# Editing a minibinder against a DUF1934 protein

The surface we are covering is mostly strands and loops, with exposed hydrophobic side chains and many acidic ones around them. It belongs to a DUF1934 domain-containing protein from Lachnospiraceae, and our binder is a 63-residue helical miniprotein.

Target: MTKEVLVRIAGLHFDLKENGETDLQEAEDEKIEIVVPGQYFLKNGKHYILYEEIEESGLGVTKNTLKVTGDYRVEMKKSGVLTSYMVFEKGKKYVSSYKTPYGQMQIGTDTKELTIISEEEKIRIFVRYTLEAEDEAVAESRIRIEVVPRECAFPA

Starting binder: RRRNRVMIKIMLKFAKIIEKKMKKNGIDEVDEEELFETLMHLGDIFGNKEVVKEALEEFKKEQ

Predicted starting complex, target first:
Amino acid sequence: MTKEVLVRIAGLHFDLKENGETDLQEAEDEKIEIVVPGQYFLKNGKHYILYEEIEESGLGVTKNTLKVTGDYRVEMKKSGVLTSYMVFEKGKKYVSSYKTPYGQMQIGTDTKELTIISEEEKIRIFVRYTLEAEDEAVAESRIRIEVVPRECAFPA
Amino acid sequence: RRRNRVMIKIMLKFAKIIEKKMKKNGIDEVDEEELFETLMHLGDIFGNKEVVKEALEEFKKEQ
Repeated sequence: MTKEVLVRIAGLHFDLKENGETDLQEAEDEKIEIVVPGQYFLKNGKHYILYEEIEESGLGVTKNTLKVTGDYRVEMKKSGVLTSYMVFEKGKKYVSSYKTPYGQMQIGTDTKELTIISEEEKIRIFVRYTLEAEDEAVAESRIRIEVVPRECAFPA
Repeated sequence: RRRNRVMIKIMLKFAKIIEKKMKKNGIDEVDEEELFETLMHLGDIFGNKEVVKEALEEFKKEQ
């Protein structure tokens, strides 16, 4: 993997039925997708991917750190107006405190599926998780991330 | 449009959870501007702030 990369991120969110099951008929045909430049490095056997998003106002940036450990753990940190930290590990629920104007709010991610495929010139990640707020299930989310060398992605 | 409807429903759930938490703490009514700000911060987690205004309008209709 080169130091300069392209990061492709696609998110898809589903509502939940009253019985707690995922409502697969919602949102499946409208993914949120971004492609951004980023930086890659390998430290202590872990993959770090740094990328920035420009806020719609144009006045600030959101700094993102993606940390990939082996084939079993992904950490995502977003630093913008607020800092959020999410951990994905198959079969585990991770709960983070998140500051709001009203105090601390507990945001949980219950990881149902995690696939990490790390190749020399490509990292592919898929996560399916249940999003919770204050121990109440809110949605199912699916995230697909691809990291490739920036210049290898474009033929001359 | 249709993608926005699901995100609106999700943000509406956040609004209801926030209201429940505030009532548990003795606050009978949620300040609209403070609720909007909180939903904007939560929308930052999803990377989608565009639906927050519409979700707040739906929340107010249910009051």

Every structure and outcome here is a computer prediction, untested by experiment. We make each variant from the best design so far and compare it with that design.

## E34H

We begin in the binder's second helix, where Glu34 rests on the target's Tyr102. With E34H, predicted affinity is retained. Histidine reaches the target's Pro101 as well, to no evident advantage, so we keep the starting design.

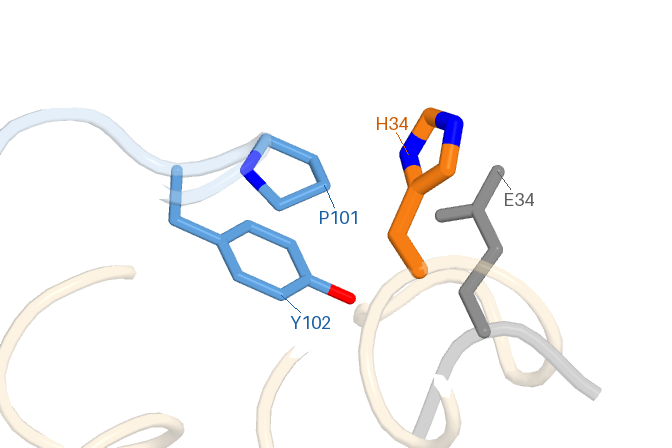
E34H beside Pro101 and Tyr102, with the old side chain gray, the new one orange and target residues blue. Dashes in these pictures mark polar contacts in a single prediction; only those that persist from model to model count as bonds in the text.

## D44N

Further along that helix, Asp44 only grazes the target's Lys78, Val81 and Leu82. The D44N variant's predicted hold is firmer, and we carry it forward. Asparagine packs against the target's Leu82 and hydrogen-bonds to its backbone and to Ser84. A neutral amide, able to donate hydrogen bonds, probably suits this spot better than a carboxylate.

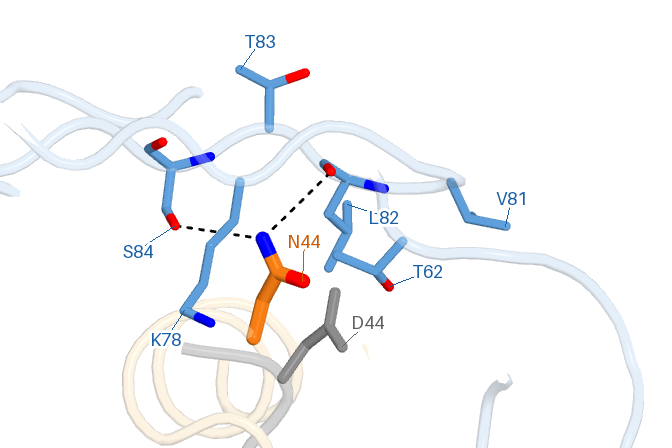
D44N near the target's Lys78, Val81, Leu82 and Ser84.

## R3F + K21H + L42F + E50K

Binder Arg3 brushes the target's Glu30, Lys21 pairs with Glu134 and bonds to the Gln104 backbone, Leu42 touches Leu131, and Glu50 lies near Glu56. Together, the edits appear inconsequential for predicted binding. His21 loses the salt bridge, Phe42 meets the target's Met105, Ile107 and Ala133, and the other two make little contact. Gains and losses may cancel, and we keep none of these edits.

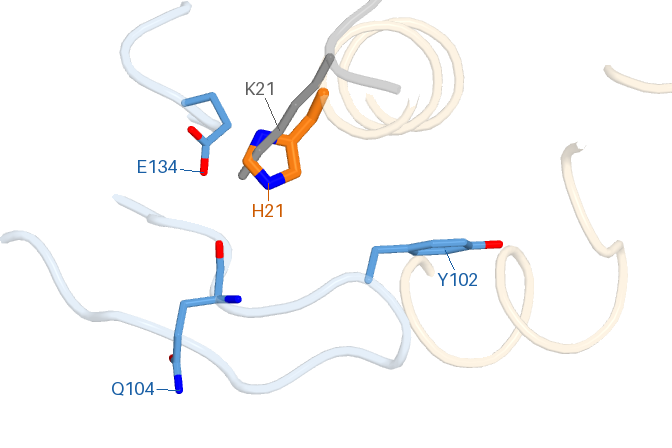
K21H with the target's Tyr102, Gln104 and Glu134.

## R2N

Near the binder's N-terminus, Arg2 skims the target's Asp29 and Glu30. The predicted affinity of R2N comes out even. Asparagine also just brushes Glu30, so there is probably little at stake, and arginine stays.

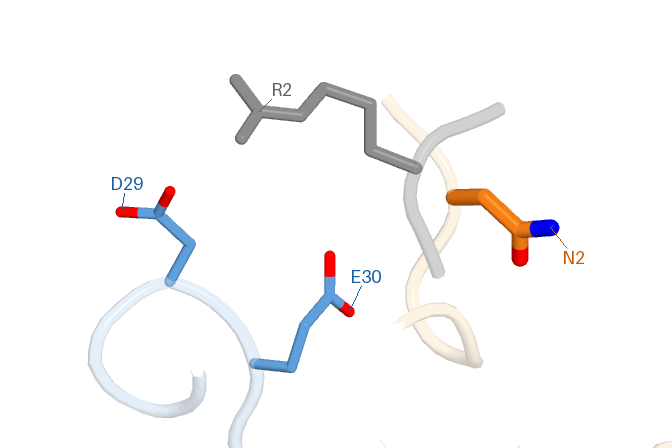
R2N near the target's Asp29 and Glu30.

## V6Y

In the first helix, Val6 packs against the target's Phe14 and Glu30. With V6Y, predicted binding deteriorates sharply. Tyrosine trades Phe14 for the acidic Asp15 and Glu26, and the binder's second helix loses contacts too. The ring is probably too bulky here.

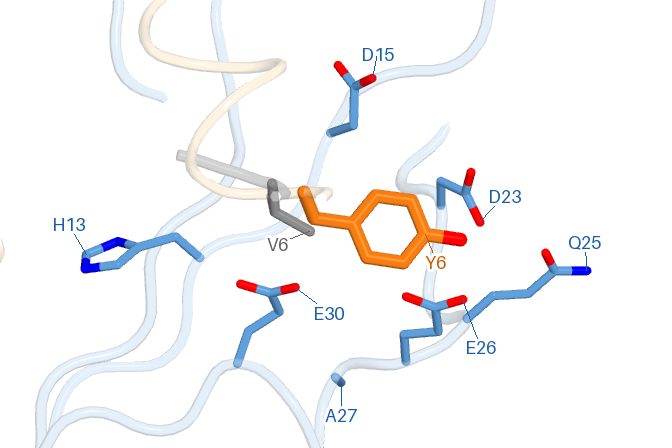
V6Y among the target's Asp15, Glu26 and Glu30.

## E50F

Back to Glu50, in the third helix, close to the like charge of the target's Glu56. E50F diminishes predicted affinity. Phenylalanine hardly reaches Glu56 or Ser57, and the binder loses contacts with the target's Pro101 and Tyr102. An exposed ring may simply suit this polar edge poorly.

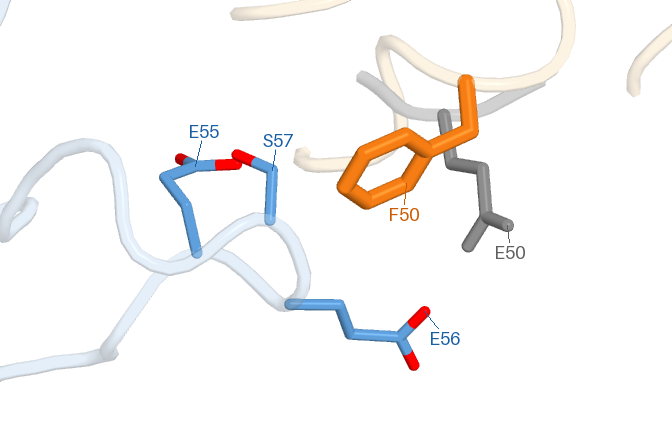
E50F beside the target's Glu55, Glu56 and Ser57.

## N48R

Asn48, in the loop after the second helix, scarcely meets the target's Ile32. With N48R the modelled hold is firmer, so this becomes the best design so far. Arginine packs on Ile32, and binder Ile10 gains the target's His13 and Phe14. The longer side chain probably helps by spanning the gap.

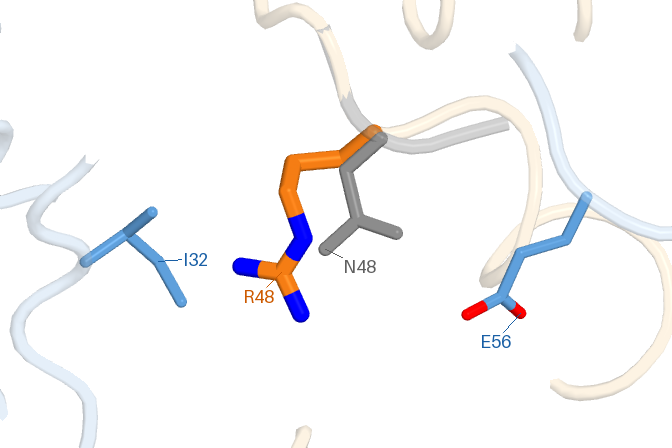
N48R with the target's Ile32 and Glu56.

## K20R

Lys20, in the first helix, forms a salt bridge with the target's Glu136. K20R appears to make no difference to predicted binding. Arginine makes the same bridge, suggesting that either positive side chain serves, and we keep lysine.

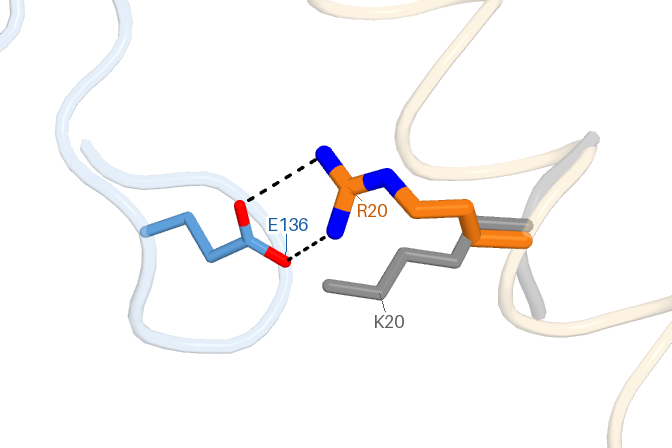
K20R facing the target's Glu136.

## R3Q

Binder Arg3 lies at the fringe of the target's Asp29 and Glu30. The predicted affinity of R3Q comes out behind. Glutamine packs on the target's Leu12, Glu30 and Ile32 and bonds to the His13 backbone, but binder Arg5 and Val6 lose their backbone hydrogen bonds to Glu30. That rearrangement may cost more than it brings.

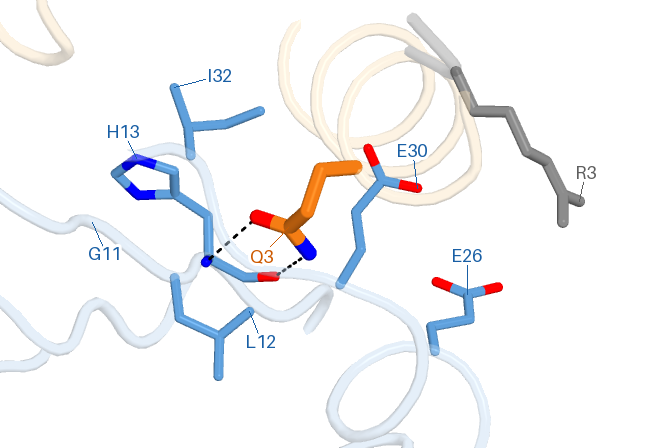
R3Q near the target's Leu12, His13, Glu30 and Ile32, with the old binder overlaid on the new pose.

## R1N

The binder's first residue, Arg1, has no steady partner on the target. With R1N, predicted binding falls steeply. Asparagine has no partner either, so direct contacts cannot explain this. The same backbone bonds to the target's Glu30 disappear, which suggests an indirect effect on how the N-terminus sits.

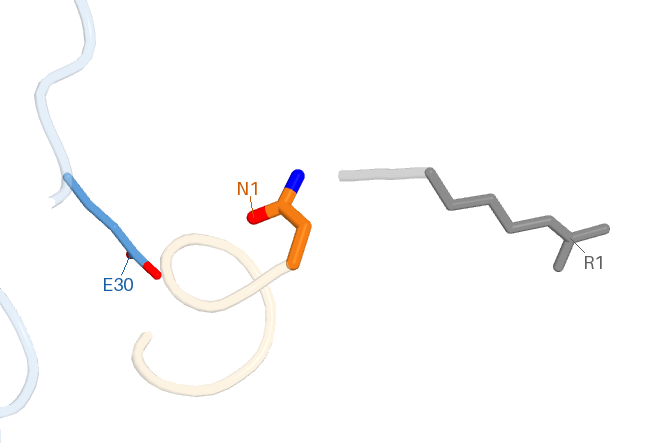
R1N and the target's Glu30, with the old binder overlaid on the new pose.

## N44P

We return to Asn44, which packs on the target's Leu82 and bonds to Ser84. For N44P, predicted affinity is greatly diminished. The binder shifts, and proline ends up against the target's His13 and Leu131. Proline cannot donate a hydrogen bond from side chain or backbone, so it probably both removes the anchor and distorts the helix.

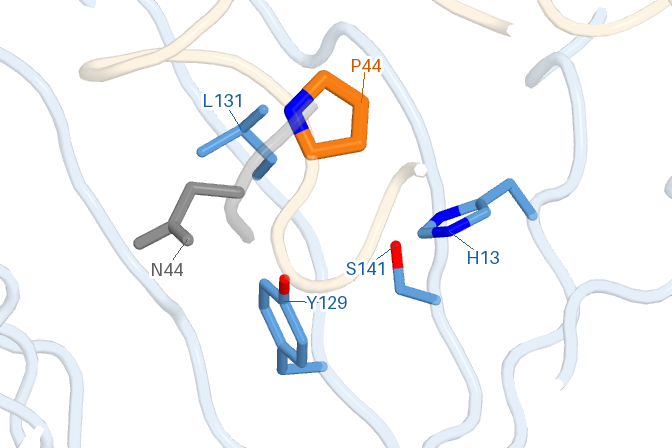
N44P near the target's His13 and Leu131, with the old binder overlaid on the new pose.

## K9F + K13N + F14M + E37Q

Binder Lys9 and Lys13 pair with the target's Glu26 and Asp15, Phe14 sits on Met105, Ile107 and Ala133, and Glu37 touches Pro101. This variant's predicted hold is far looser. Both salt bridges go, Met14 reaches only the target's Ala133 and Val138, and Gln37 has no steady contact. Lost charge pairing and poorer packing are plausible causes, but we cannot separate them.

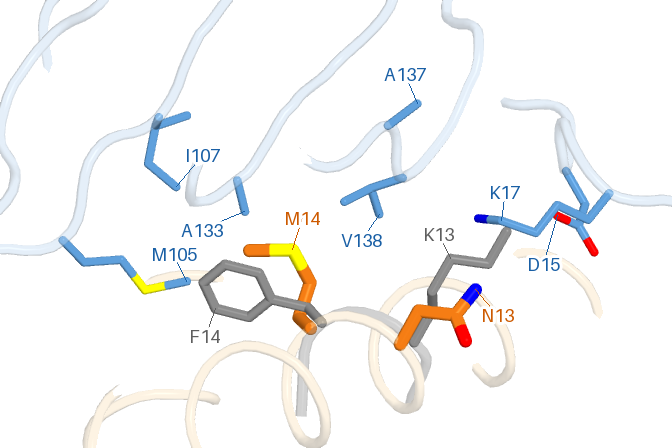
F14M and K13N with the target's Asp15, Met105, Ile107, Ala133 and Val138.

## K21R

At the far end of the first helix, Lys21 bridges to the target's Glu134 and bonds to the Gln104 backbone. K21R appears neutral for predicted binding. Arginine keeps both interactions and adds a bond to the target's Tyr102 backbone. It seems an equivalent substitute, and lysine stays.

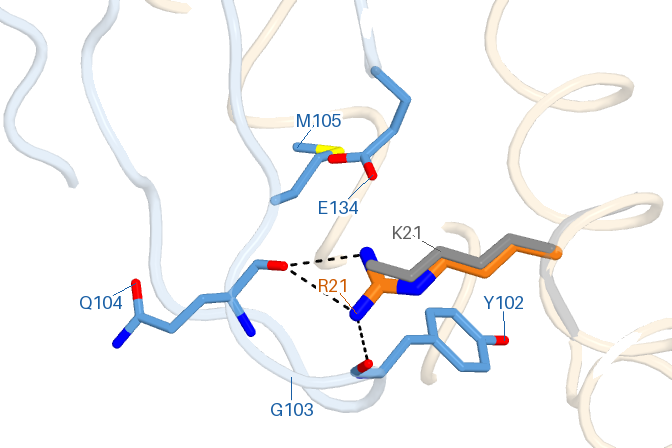
K21R with the target's Tyr102, Gln104 and Glu134.

## E37I

Glu37, in the second helix, leans on the target's Pro101. The predicted affinity of E37I comes out level. Isoleucine makes the same contact, which apparently needs no charge, and we leave the design as it is.

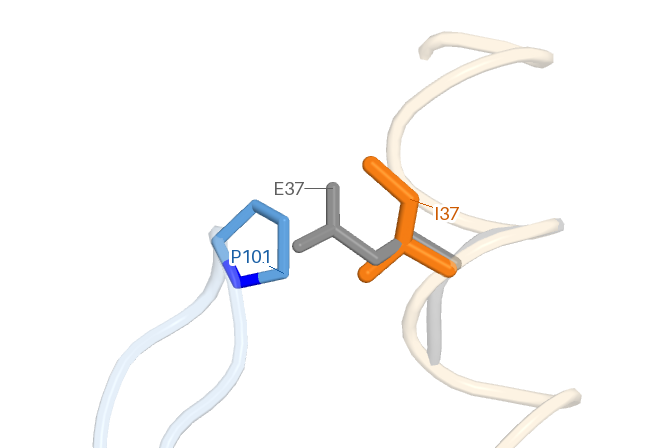
E37I beside the target's Pro101.

## M22A + E34K + H41I + K49T

Binder Met22 and Glu34 both touch the target's Tyr102, and Glu34 also meets Pro101. His41 packs on the target's Tyr98 and bonds to the Lys99 backbone, while Lys49 engages Glu55 and Thr62. With all four edits, predicted binding improves, and we carry them forward.

Ala22, Lys34 and Ile41 keep their predecessors' packing partners, although the bond to Lys99 goes and Thr49 hardly reaches the target. Binder Asn25 gains a bond to the target's Tyr102 backbone. That loop may fit more closely, but no single edit can take the credit.

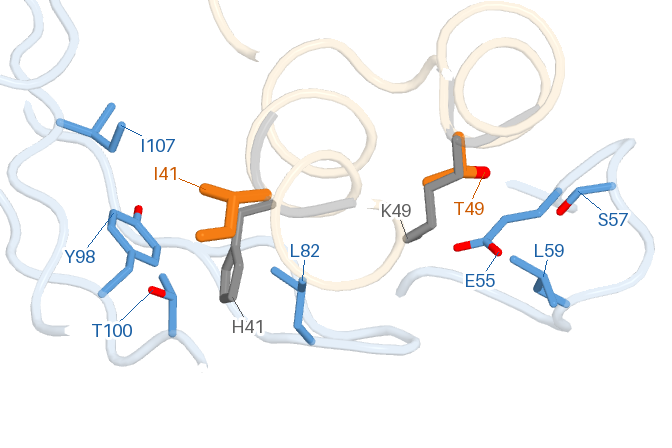
H41I and K49T with the target's Glu55, Leu82, Tyr98 and Thr100.

## I17H

Ile17, in the first helix, lies across the target's Ala133, Glu134 and Glu136. I17H lowers predicted affinity. Histidine keeps only Glu134, and binder Lys20 loses its bridge to Glu136. A polar ring probably fits less well than a branched hydrocarbon.

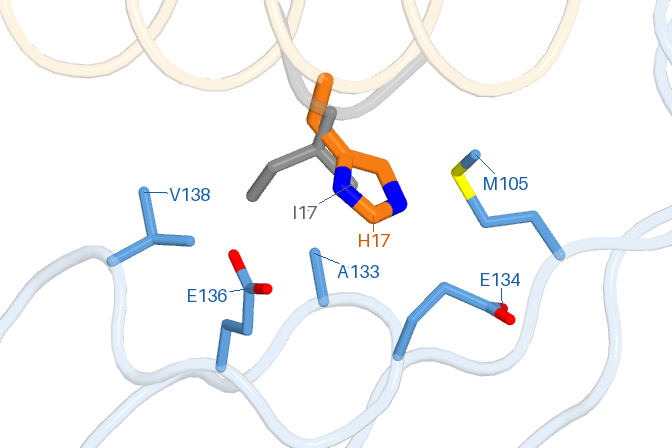
I17H near the target's Ala133, Glu134 and Glu136.

## I17W

We take the same Ile17, with the same three partners, to tryptophan. The modelled hold is looser. Tryptophan keeps all three and adds the target's Met105, yet binder Lys20 again loses its bridge, and binder Phe14 loses the target's Ile107. Both rings seem to disturb their neighbors, so shape probably matters more than added contact.

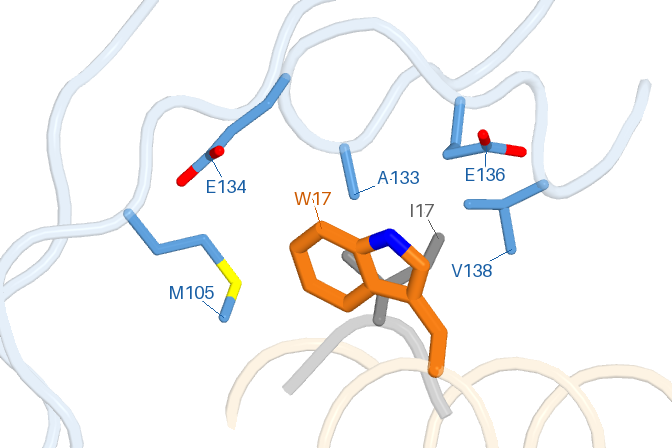
I17W near the target's Met105, Ala133, Glu134 and Glu136.

## E50K

Binder Glu50 sits against the target's Glu56, negative beside negative. On its own, E50K appears inconsequential for predicted binding. Lysine touches Glu56 without forming a salt bridge, so the repulsion probably costs little. Glutamate stays.

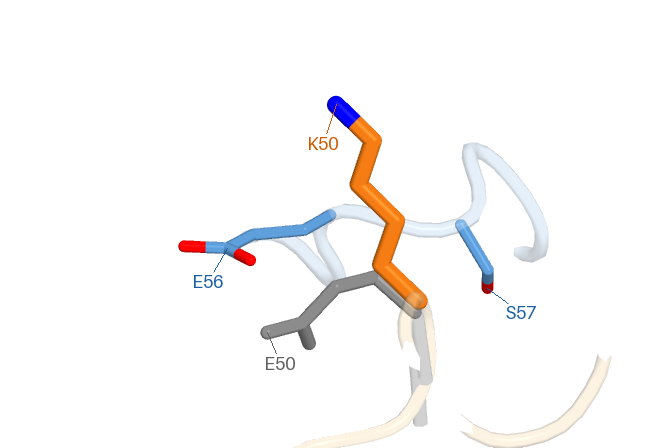
E50K beside the target's Glu56 and Ser57.

## L35F

Leu35, in the second helix, hydrogen-bonds through its backbone to the target's Tyr102. The predicted affinity of L35F comes out even. Phenylalanine packs on Tyr102 in place of that bond, perhaps a fair exchange, and we keep leucine.

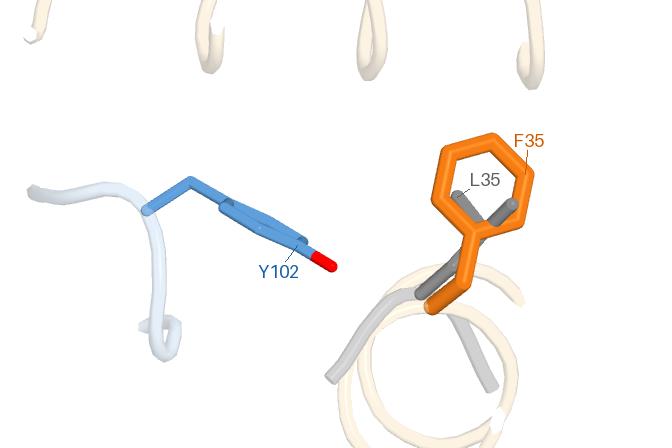
L35F beside the target's Tyr102.

## What this target wants

The best design overall carries M22A + E34K + H41I + N44 and Arg48, the latter two from D44N and N48R, along with K49T. It is predicted to bind far better than the start, with a confidently modelled interface.

Final binder: RRRNRVMIKIMLKFAKIIEKKAKKNGIDEVDEEKLFETLMILGNIFGRTEVVKEALEEFKKEQ

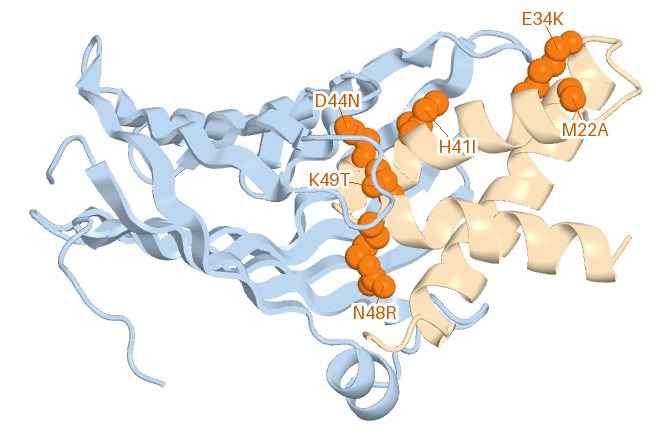
The final complex, target pale blue and binder pale orange, with side chains that differ from the start as orange spheres.

The predictions favor a hydrophobic center: binder Phe14, Ile18, Leu42, Ile45 and Phe46 over the target's Met105, Ile107, Leu131 and Ala133, with both long helices closing around its Tyr102. Binder positions 6 and 17 do best with compact, branched side chains.

Around that center, the favored design sets positive residues at 9, 13, 20 and 21 against the target's Glu26, Asp15, Glu136 and Glu134, although these bridges are not each shown to be necessary. The clearest single gains come from a neutral hydrogen-bonding amide at 44, by the target's Leu82 and Ser84, and a long arginine at 48, reaching its Ile32.

The predictions argue against rings at binder positions 6, 17 and 50, proline at 44, and N-terminal edits that loosen the backbone's hold on the target's Glu30. They favor keeping well-fitted contacts intact over simply adding more.